# Reading the interface of a minibinder against a DUF3800 domain-containing protein

The target is a DUF3800 domain-containing protein from Kordiimonadales, and the binder is a 64-residue minibinder.

Target sequence: MKLAYLGEAKTGGEPWAVAVLVIADPDRHWPAVDKAFVQIRKAHLMPKDRATCTFNPKEIFHGSGTFARDRYEFETRLALLEALTSLPTALGLKLFVAAVPAENCTQEDARTLVLEAYETEEAVALVTDTESSLKASPIGPPLMADRATSPLLQLADIVAFIAKRAAAEKEDTMELYERLLPAFA

Starting binder sequence, the first parent sequence: MVEYGEADTKEELKELIKEALEEFEELEKKSGEDYSEIIEIPATVDDDGKIKYNLFVDVSKRKR

Folding the sequences together gives this model.
Amino acid sequence: MKLAYLGEAKTGGEPWAVAVLVIADPDRHWPAVDKAFVQIRKAHLMPKDRATCTFNPKEIFHGSGTFARDRYEFETRLALLEALTSLPTALGLKLFVAAVPAENCTQEDARTLVLEAYETEEAVALVTDTESSLKASPIGPPLMADRATSPLLQLADIVAFIAKRAAAEKEDTMELYERLLPAFA
Amino acid sequence: MVEYGEADTKEELKELIKEALEEFEELEKKSGEDYSEIIEIPATVDDDGKIKYNLFVDVSKRKR
């Protein structure tokens, strides 16, 4: 039994809209992801932030919110993103990444494409925190979850953010996306 | 990253994805190993304004 976790990277003037599914087996992956998140929090966060921090990729990369630039230098924030983007490969997660050209398509088109591509998989439910975005989900009615307490939803967002930047050929994060793709030949 | 194919319709794309997933399931069964799989679907627009779908698959053994 598997669950599909939806992450999105909205267009902000970028040439691509990206949607991601992270596929996880609750019995195998939840304990491992939870443990990895605890370890990453200990390695990269100030003690006061470790218990409650939600990993928002835009806040981490740009240095806002919890990750304000006066508390976390860019090098620390980039190392954090690197640690998070290494998890799908390290834990054997399956990813679906759909990208559509923003000039011709919308974020909804990217979301629809990734959901329809996944229709051929064994997941029993879609997990998201955004009800209105999924009116026509082919996987069925979504399981609503709080992103702040779902490491896999946060990871899906992180993958989507990094993938969108790679599609836009942003060099400062390109190496992170390549680490998601463990077999470049 | 291996280009697995192109499709002109979503129905063709779904068949390509099904074929790819079946192949990787067999690989896992034969090896007894867990594999990470990244399935990329970059859509493009051709000269006629029609959407085309590409399928790329990247598969590796799980890292420790």

Every structure and every change in binding described here is computed; none has been measured.

## 1. K10R and E40M

Consider K10R with E40M, which together are predicted to worsen binding. The parent sequence stays as it was.

In the parent, Lys10 on the binder's first helix forms a salt bridge with target Glu116. Glu40, on the second strand, hydrogen-bonds to target Tyr177 and lies against it. K10R keeps the positive charge, while E40M gives up a polar partner for Tyr177, which may be part of the cost. The model finds no reliable placement for the double variant, so its new contacts can't be read, and the two swaps can't be separated.

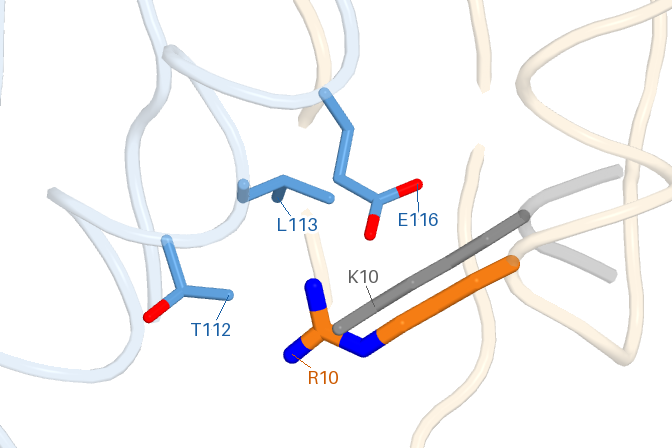
K10R, with the old side chain in gray, the new one in orange and target residues Thr112, Leu113 and Glu116 in blue. Each close-up shows one of several predicted models, with close polar atoms joined by dashes; some don't hold up in repeat predictions, and the text doesn't count them.

## 2. K10R, K14E and D34V

With K10R, K14E and D34V in place, predicted binding falls. The parent sequence is kept.

Lys14 sits one helical turn after Lys10 and pairs with target Glu119, while also touching Glu116. Asp34, in a loop, forms a salt bridge with target Arg28. K14E puts a negative charge near two target glutamates, and D34V removes the charge facing Arg28. Lost charge pairing is a likely reason for the drop, though the round can't say which swap matters most. No dependable bound arrangement comes out of the model here either.

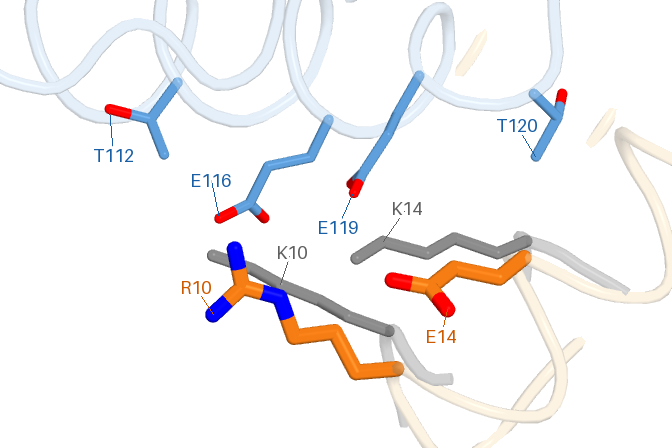
K10R and K14E laid onto the earlier design's pose, with target residues Thr112, Glu116, Glu119 and Thr120.

## 3. I17Q, E40R and S60L

When I17Q, E40R and S60L are introduced, the complex with the target is predicted to be weaker. The parent sequence doesn't change.

Ile17, on the helix, rests against target Ala117. Glu40 is the strand residue bonded to Tyr177, and Ser60, on the third strand, touches target Pro182. I17Q places a polar side chain where a greasy one met alanine, which plausibly hurts. E40R reverses a charge and S60L adds bulk, but with the variant's pose unresolved, their shares stay unknown.

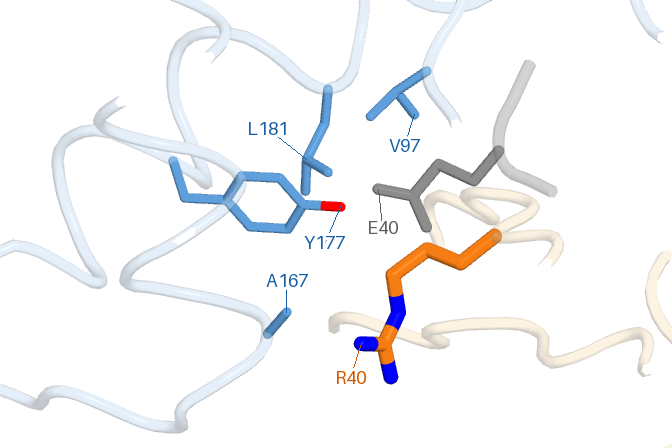
E40R, with target residues Val97, Ala167, Tyr177 and Leu181.

## 4. E37N, I38M and A43M

Outcome of E37N, I38M and A43M: predicted to destabilize the complex with the target. The parent sequence remains in use.

All three positions are on the second strand, which runs alongside a target strand. Glu37 forms a salt bridge with target Lys94, and its backbone bonds to Leu95. Ile38 sits among Leu95, Leu180 and Leu181. Ala43 bonds through its backbone to Ala99 and touches Val100. E37N drops the charge that pairs with Lys94, and A43M puts a much larger side chain in a small residue's place; either could contribute. The variant's own contacts can't be trusted enough to decide.

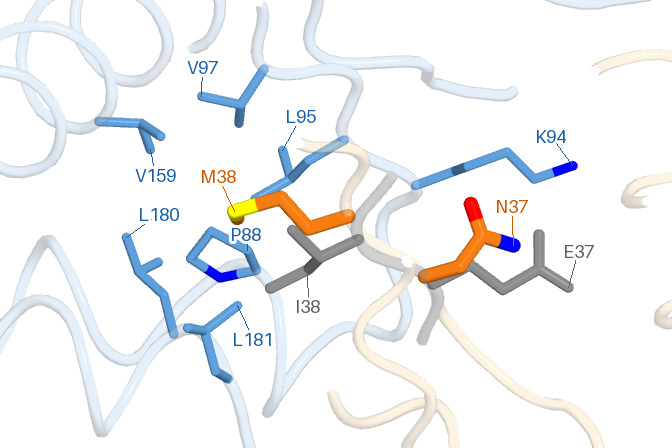
I38M and E37N laid onto the earlier design's pose, with target residues Pro88, Lys94, Leu95, Val97, Val159, Leu180 and Leu181.

## 5. E37M, I38E and V45P

It is the variant with E37M, I38E and V45P whose binding is assessed here, and that binding is predicted to be weaker than that of the parent sequence, which carries on.

Glu37 and Ile38 have the roles described in the last round, and Val45, near the end of the same strand, touches target Asn104. The clearest mismatch is I38E: it sets a charged side chain among target leucines, where a hydrophobic one sat. That is an inference, since three swaps arrive together and the predicted complex is too uncertain to show new contacts.

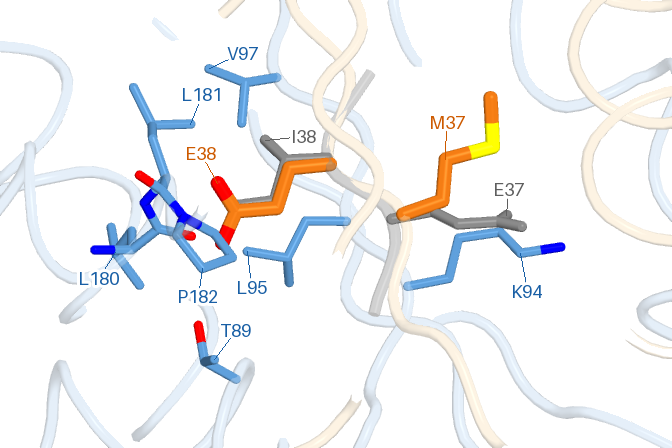
I38E and E37M laid onto the earlier design's pose, with target residues Thr89, Lys94, Leu95, Val97, Leu180, Leu181 and Pro182.

## 6. L21Y, S36D and I39Y

It is L21Y, S36D and I39Y that are being evaluated, and the resulting binder is predicted to be about as tight as the parent sequence. They are not carried forward.

In the parent, helix residue Leu21 touches target Phe96 and Glu121, Ser36 touches Gly92, and Ile39 lies on Phe96 while its backbone bonds to Leu95 and Val97. In the variant, the binder moves to another part of the target. Tyr21 now meets Pro141 and Pro142, Tyr39 meets Leu143 with a backbone bond to Met144, and Asp36 has no lasting contact. The similar outcome therefore says little about whether these side chains suit the original site.

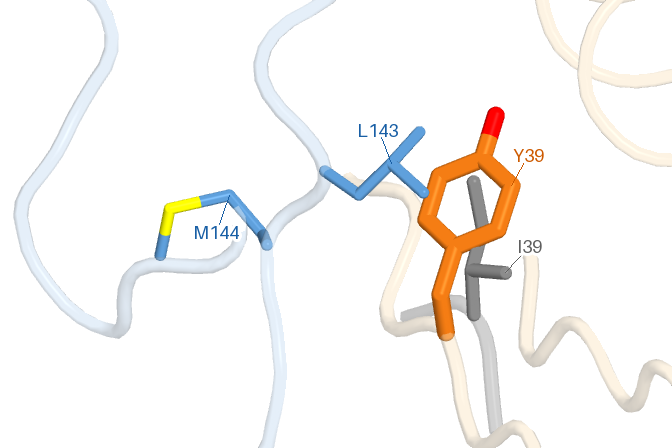
I39Y, with the old binder laid onto the new pose and target residues Leu143 and Met144.

## 7. I17V, P42L and D58G

Consider I17V, P42L and D58G, which together are predicted to improve binding by a large margin. This variant becomes the parent sequence.

Val17 keeps the contact with target Ala117 and adds Phe96. On the second strand, Pro42 only grazed Ala99, whereas Leu42 reaches target Trp16. Asp58, on the third strand, had touched Leu181 and Pro182; Gly58 keeps just a slight contact with Pro182. Elsewhere, binder Glu28 gains a salt bridge with Lys94, while Lys10 loses some of its contact with Glu116. New hydrophobic contact with two aromatic target residues is a reasonable explanation, but no swap can claim the gain alone.

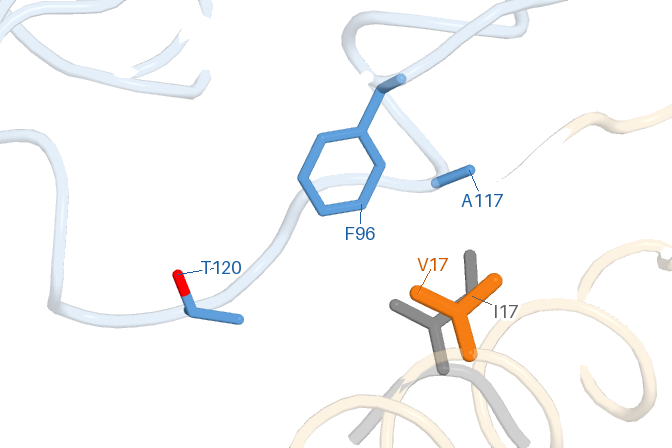
I17V, with target residues Phe96, Ala117 and Thr120.

## 8. S36A and E40M

With S36A and E40M in place, predicted binding rises. Both swaps enter the parent sequence.

Ser36 had been touching target Thr89; Ala36 touches Thr89 and Gly92. Glu40 had lain on Val97 and hydrogen-bonded to Tyr177. Met40 gives up that bond but rests on both residues, and binder Met1 also gains contact with Tyr177. Trading polar groups for hydrophobic contact may account for the gain. E40M also appeared in round 1, in a losing pair, so its effect may depend on the surrounding sequence.

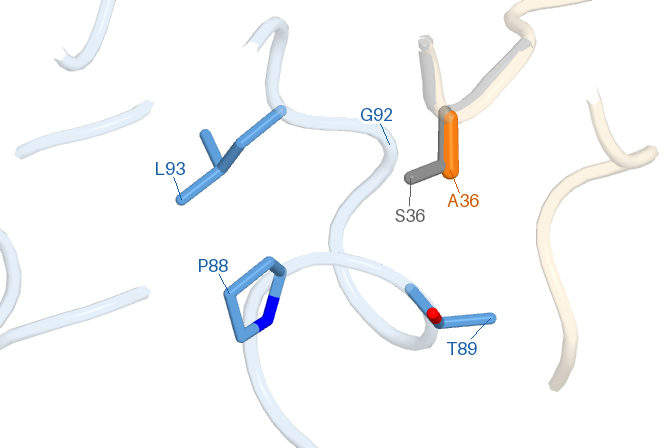
S36A, with target residues Pro88, Thr89, Gly92 and Leu93.

## 9. V17A, A36T and M40E

When V17A, A36T and M40E are introduced, the complex with the target is predicted to be weaker. The parent sequence is retained.

Ala17 still touches Phe96 but no longer Ala117. Thr36 gains side-chain hydrogen bonds to the backbone of target Pro88 and Thr89, yet loses Gly92. Glu40 regains its bond to Tyr177, while Met1 loses contact with that tyrosine. The added hydrogen bonds evidently don't compensate; less hydrophobic contact is the likelier reason, spread over three swaps.

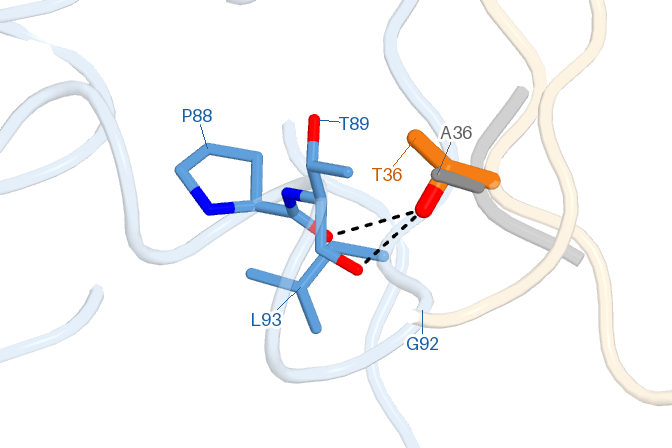
A36T, with target residues Pro88, Thr89, Gly92 and Leu93.

## 10. L21V and V45I

Outcome of L21V and V45I: predicted to leave the complex with the target about unchanged. Neither swap is adopted.

Leu21 had only a light contact with target Thr120, and Val21 instead meets Phe96 and Glu121. Ile45 keeps Val45's contact with Asn104 and adds Pro101. These extra contacts bring no clear predicted benefit, and the contact pattern doesn't explain why. Both swaps exchange one hydrophobic side chain for another, so a small effect is at least unsurprising.

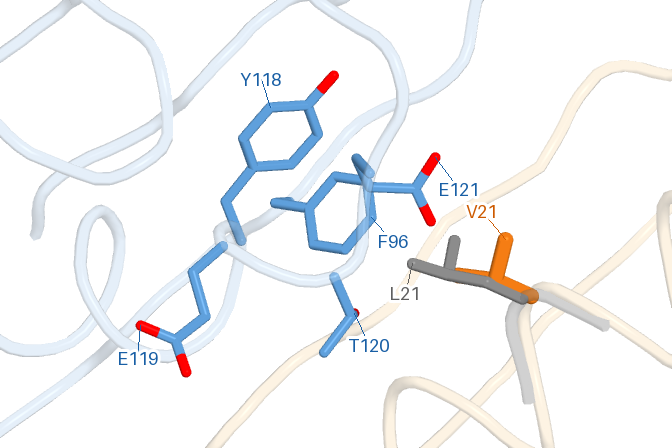
L21V, with target residues Phe96, Tyr118, Glu119, Thr120 and Glu121.

## 11. K14D, I39V and Y53M

It is the variant with K14D, I39V and Y53M whose binding is assessed here, and that binding is predicted to be far weaker than that of the parent sequence, which stands.

Lys14 pairs with target Glu119 and touches Glu116. Ile39 covers Phe96, and Tyr53, on the third strand, lies on Leu113. K14D points a negative charge at an acidic patch, as K14E did in another losing set, so repulsion is a sensible suspect. I39V is a mild trim and Y53M removes an aromatic ring, but without a believable pose their parts remain open.

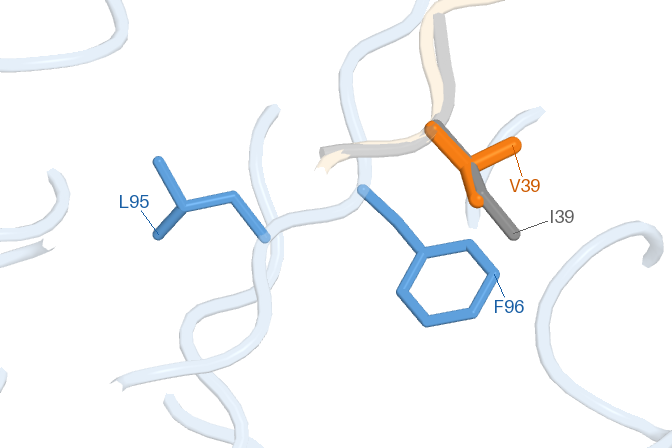
I39V, with target residues Leu95 and Phe96.

## 12. L42Q and K63L

It is L42Q and K63L that are being evaluated, and the resulting binder is predicted to be about as tight as the parent sequence. The swaps are left out.

Gln42 still lies against target Trp16, as Leu42 did. Residue 63, in the loop near the binder's end, has only a slight contact with Thr89 and Ala90, whether lysine or leucine. Binder Ile41 loses a contact with Ala98. The preserved contact with Trp16 may be why so little changes: this position seems to tolerate a polar side chain that can still reach the ring.

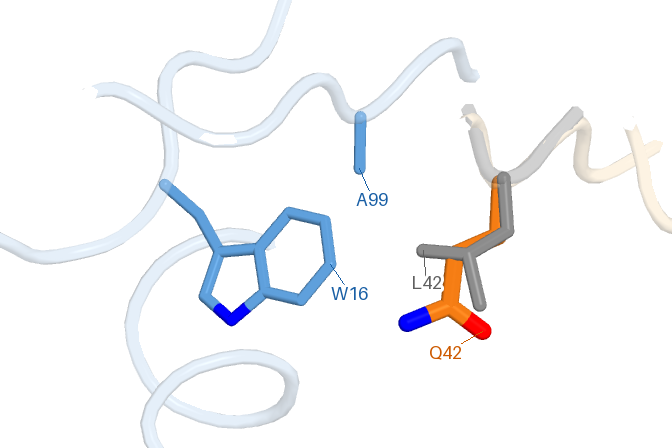
L42Q, with target residues Trp16 and Ala99.

## 13. K10I, L21H and I41T

Consider K10I, L21H and I41T, which together are predicted to worsen binding severely. The parent sequence is unchanged.

Lys10 forms the salt bridge with target Glu116, Leu21 lightly touches Thr120, and Ile41 meets Ala98 and Leu113 while its backbone bonds to Val97 and Ala99. K10I deletes a charge that has a partner, and I41T shrinks a hydrophobic contact and makes it more polar. Both are plausible sources of loss, but the model offers no settled complex in which to check them.

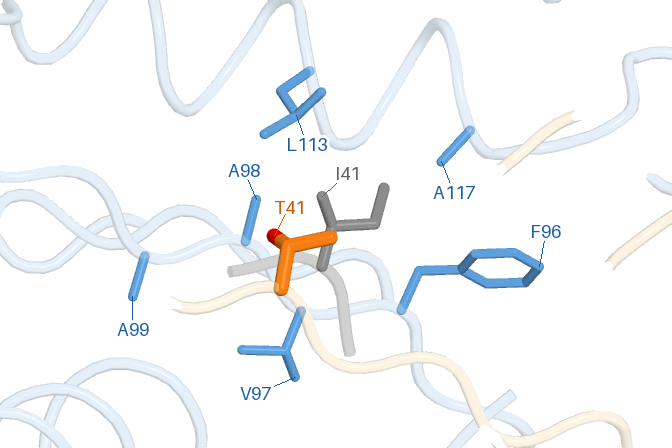
I41T, with target residues Phe96, Val97, Ala98, Ala99, Leu113 and Ala117.

## 14. E37M, M40Y and R62V

With E37M, M40Y and R62V in place, predicted binding rises. All three swaps join the parent sequence.

Met37 loses the salt bridge with target Lys94 but keeps its backbone bonds to Leu93 and Leu95. Tyr40 stays on Val97 and no longer touches Tyr177. Arg62, in a loop, had sat near target Arg28, while also bonding to the backbone of Ala90; Val62 makes only slight contacts there. Relief of repulsion between the two arginines may help. Binder Phe24 also gains contact with Lys94. E37M was in a losing set in round 5, so it is not harmful in every context.

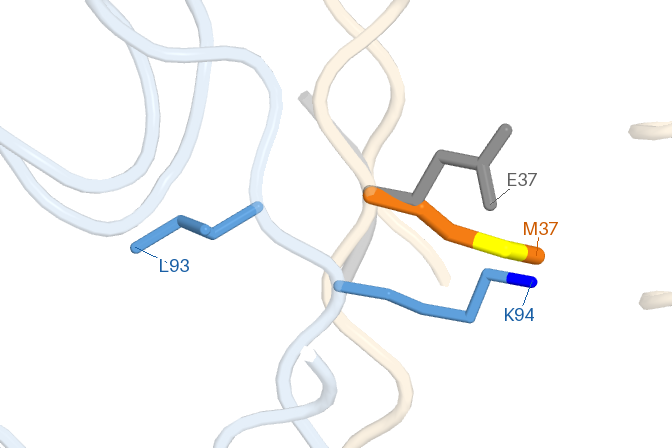
E37M, with target residues Leu93 and Lys94.

## 15. K10R, F24E and R64N

When K10R, F24E and R64N are introduced, the complex with the target is predicted to be tighter. The variant replaces the parent sequence.

Arg10 keeps the salt bridge with target Glu116 and adds contact with Leu113. Glu24, on the helix, exchanges Phe24's contact with Lys94 for a salt bridge to it. Residue 64 has no lasting target contact before or after. Better charge pairing with Lys94 fits the gain, though K10R may share in it. K10R also sat in two losing sets, so those losses needn't be blamed on it.

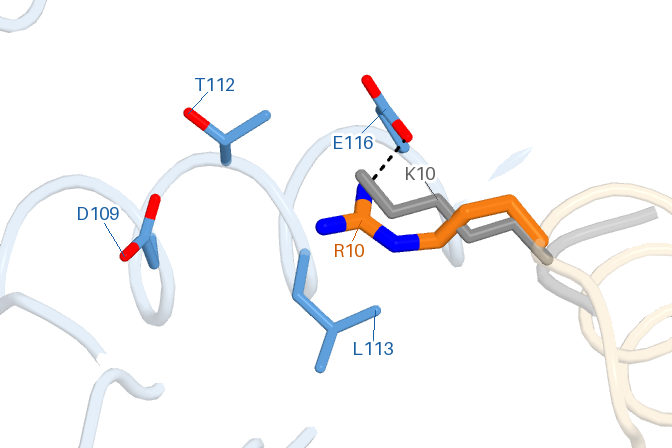
K10R, with target residues Asp109, Thr112, Leu113 and Glu116.

## The best design, and what this target wants

The round 15 variant is the overall best, predicted to bind far better than the starting design.

Final binder sequence: MVEYGEADTREELKELVKEALEEEEELEKKSGEDYAMIIYILATVDDDGKIKYNLFVGVSKVKN

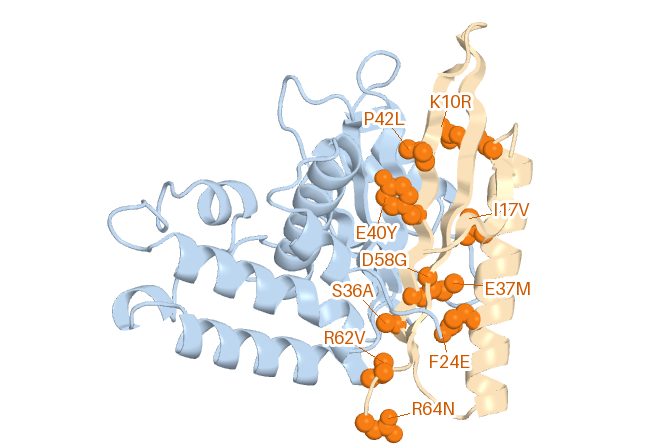
The whole final complex, with the target in pale blue, the binder in pale orange and the side chains that differ from the start as orange spheres.

The predictions favor a second strand that pairs with target residues 93 to 99 through its backbone, with hydrophobic side chains at 38, 39 and 41. Small alanines at 36 and 43 sit well in the final model, and every set that enlarged either one failed to improve on its parent. Position 40 is best as tyrosine in the final context, and methionine also served there. At 42, leucine and glutamine both reach Trp16.

On the helix, the predictions favor positive charge at 10 and 14, facing Glu116 and Glu119, and negative charge at 24 and 28, facing Lys94. Valine at 17 fits against Phe96 and Ala117; glutamine and alanine there appeared only in losing sets. Asp34 pairs with Arg28, and Tyr53 covers Leu113; the sets that removed them lost.

What to avoid, on this evidence, is acid at 14, a charge at 38 and an arginine at 62 close to Arg28. Most swaps came in groups, so these are leanings for single positions, not proofs.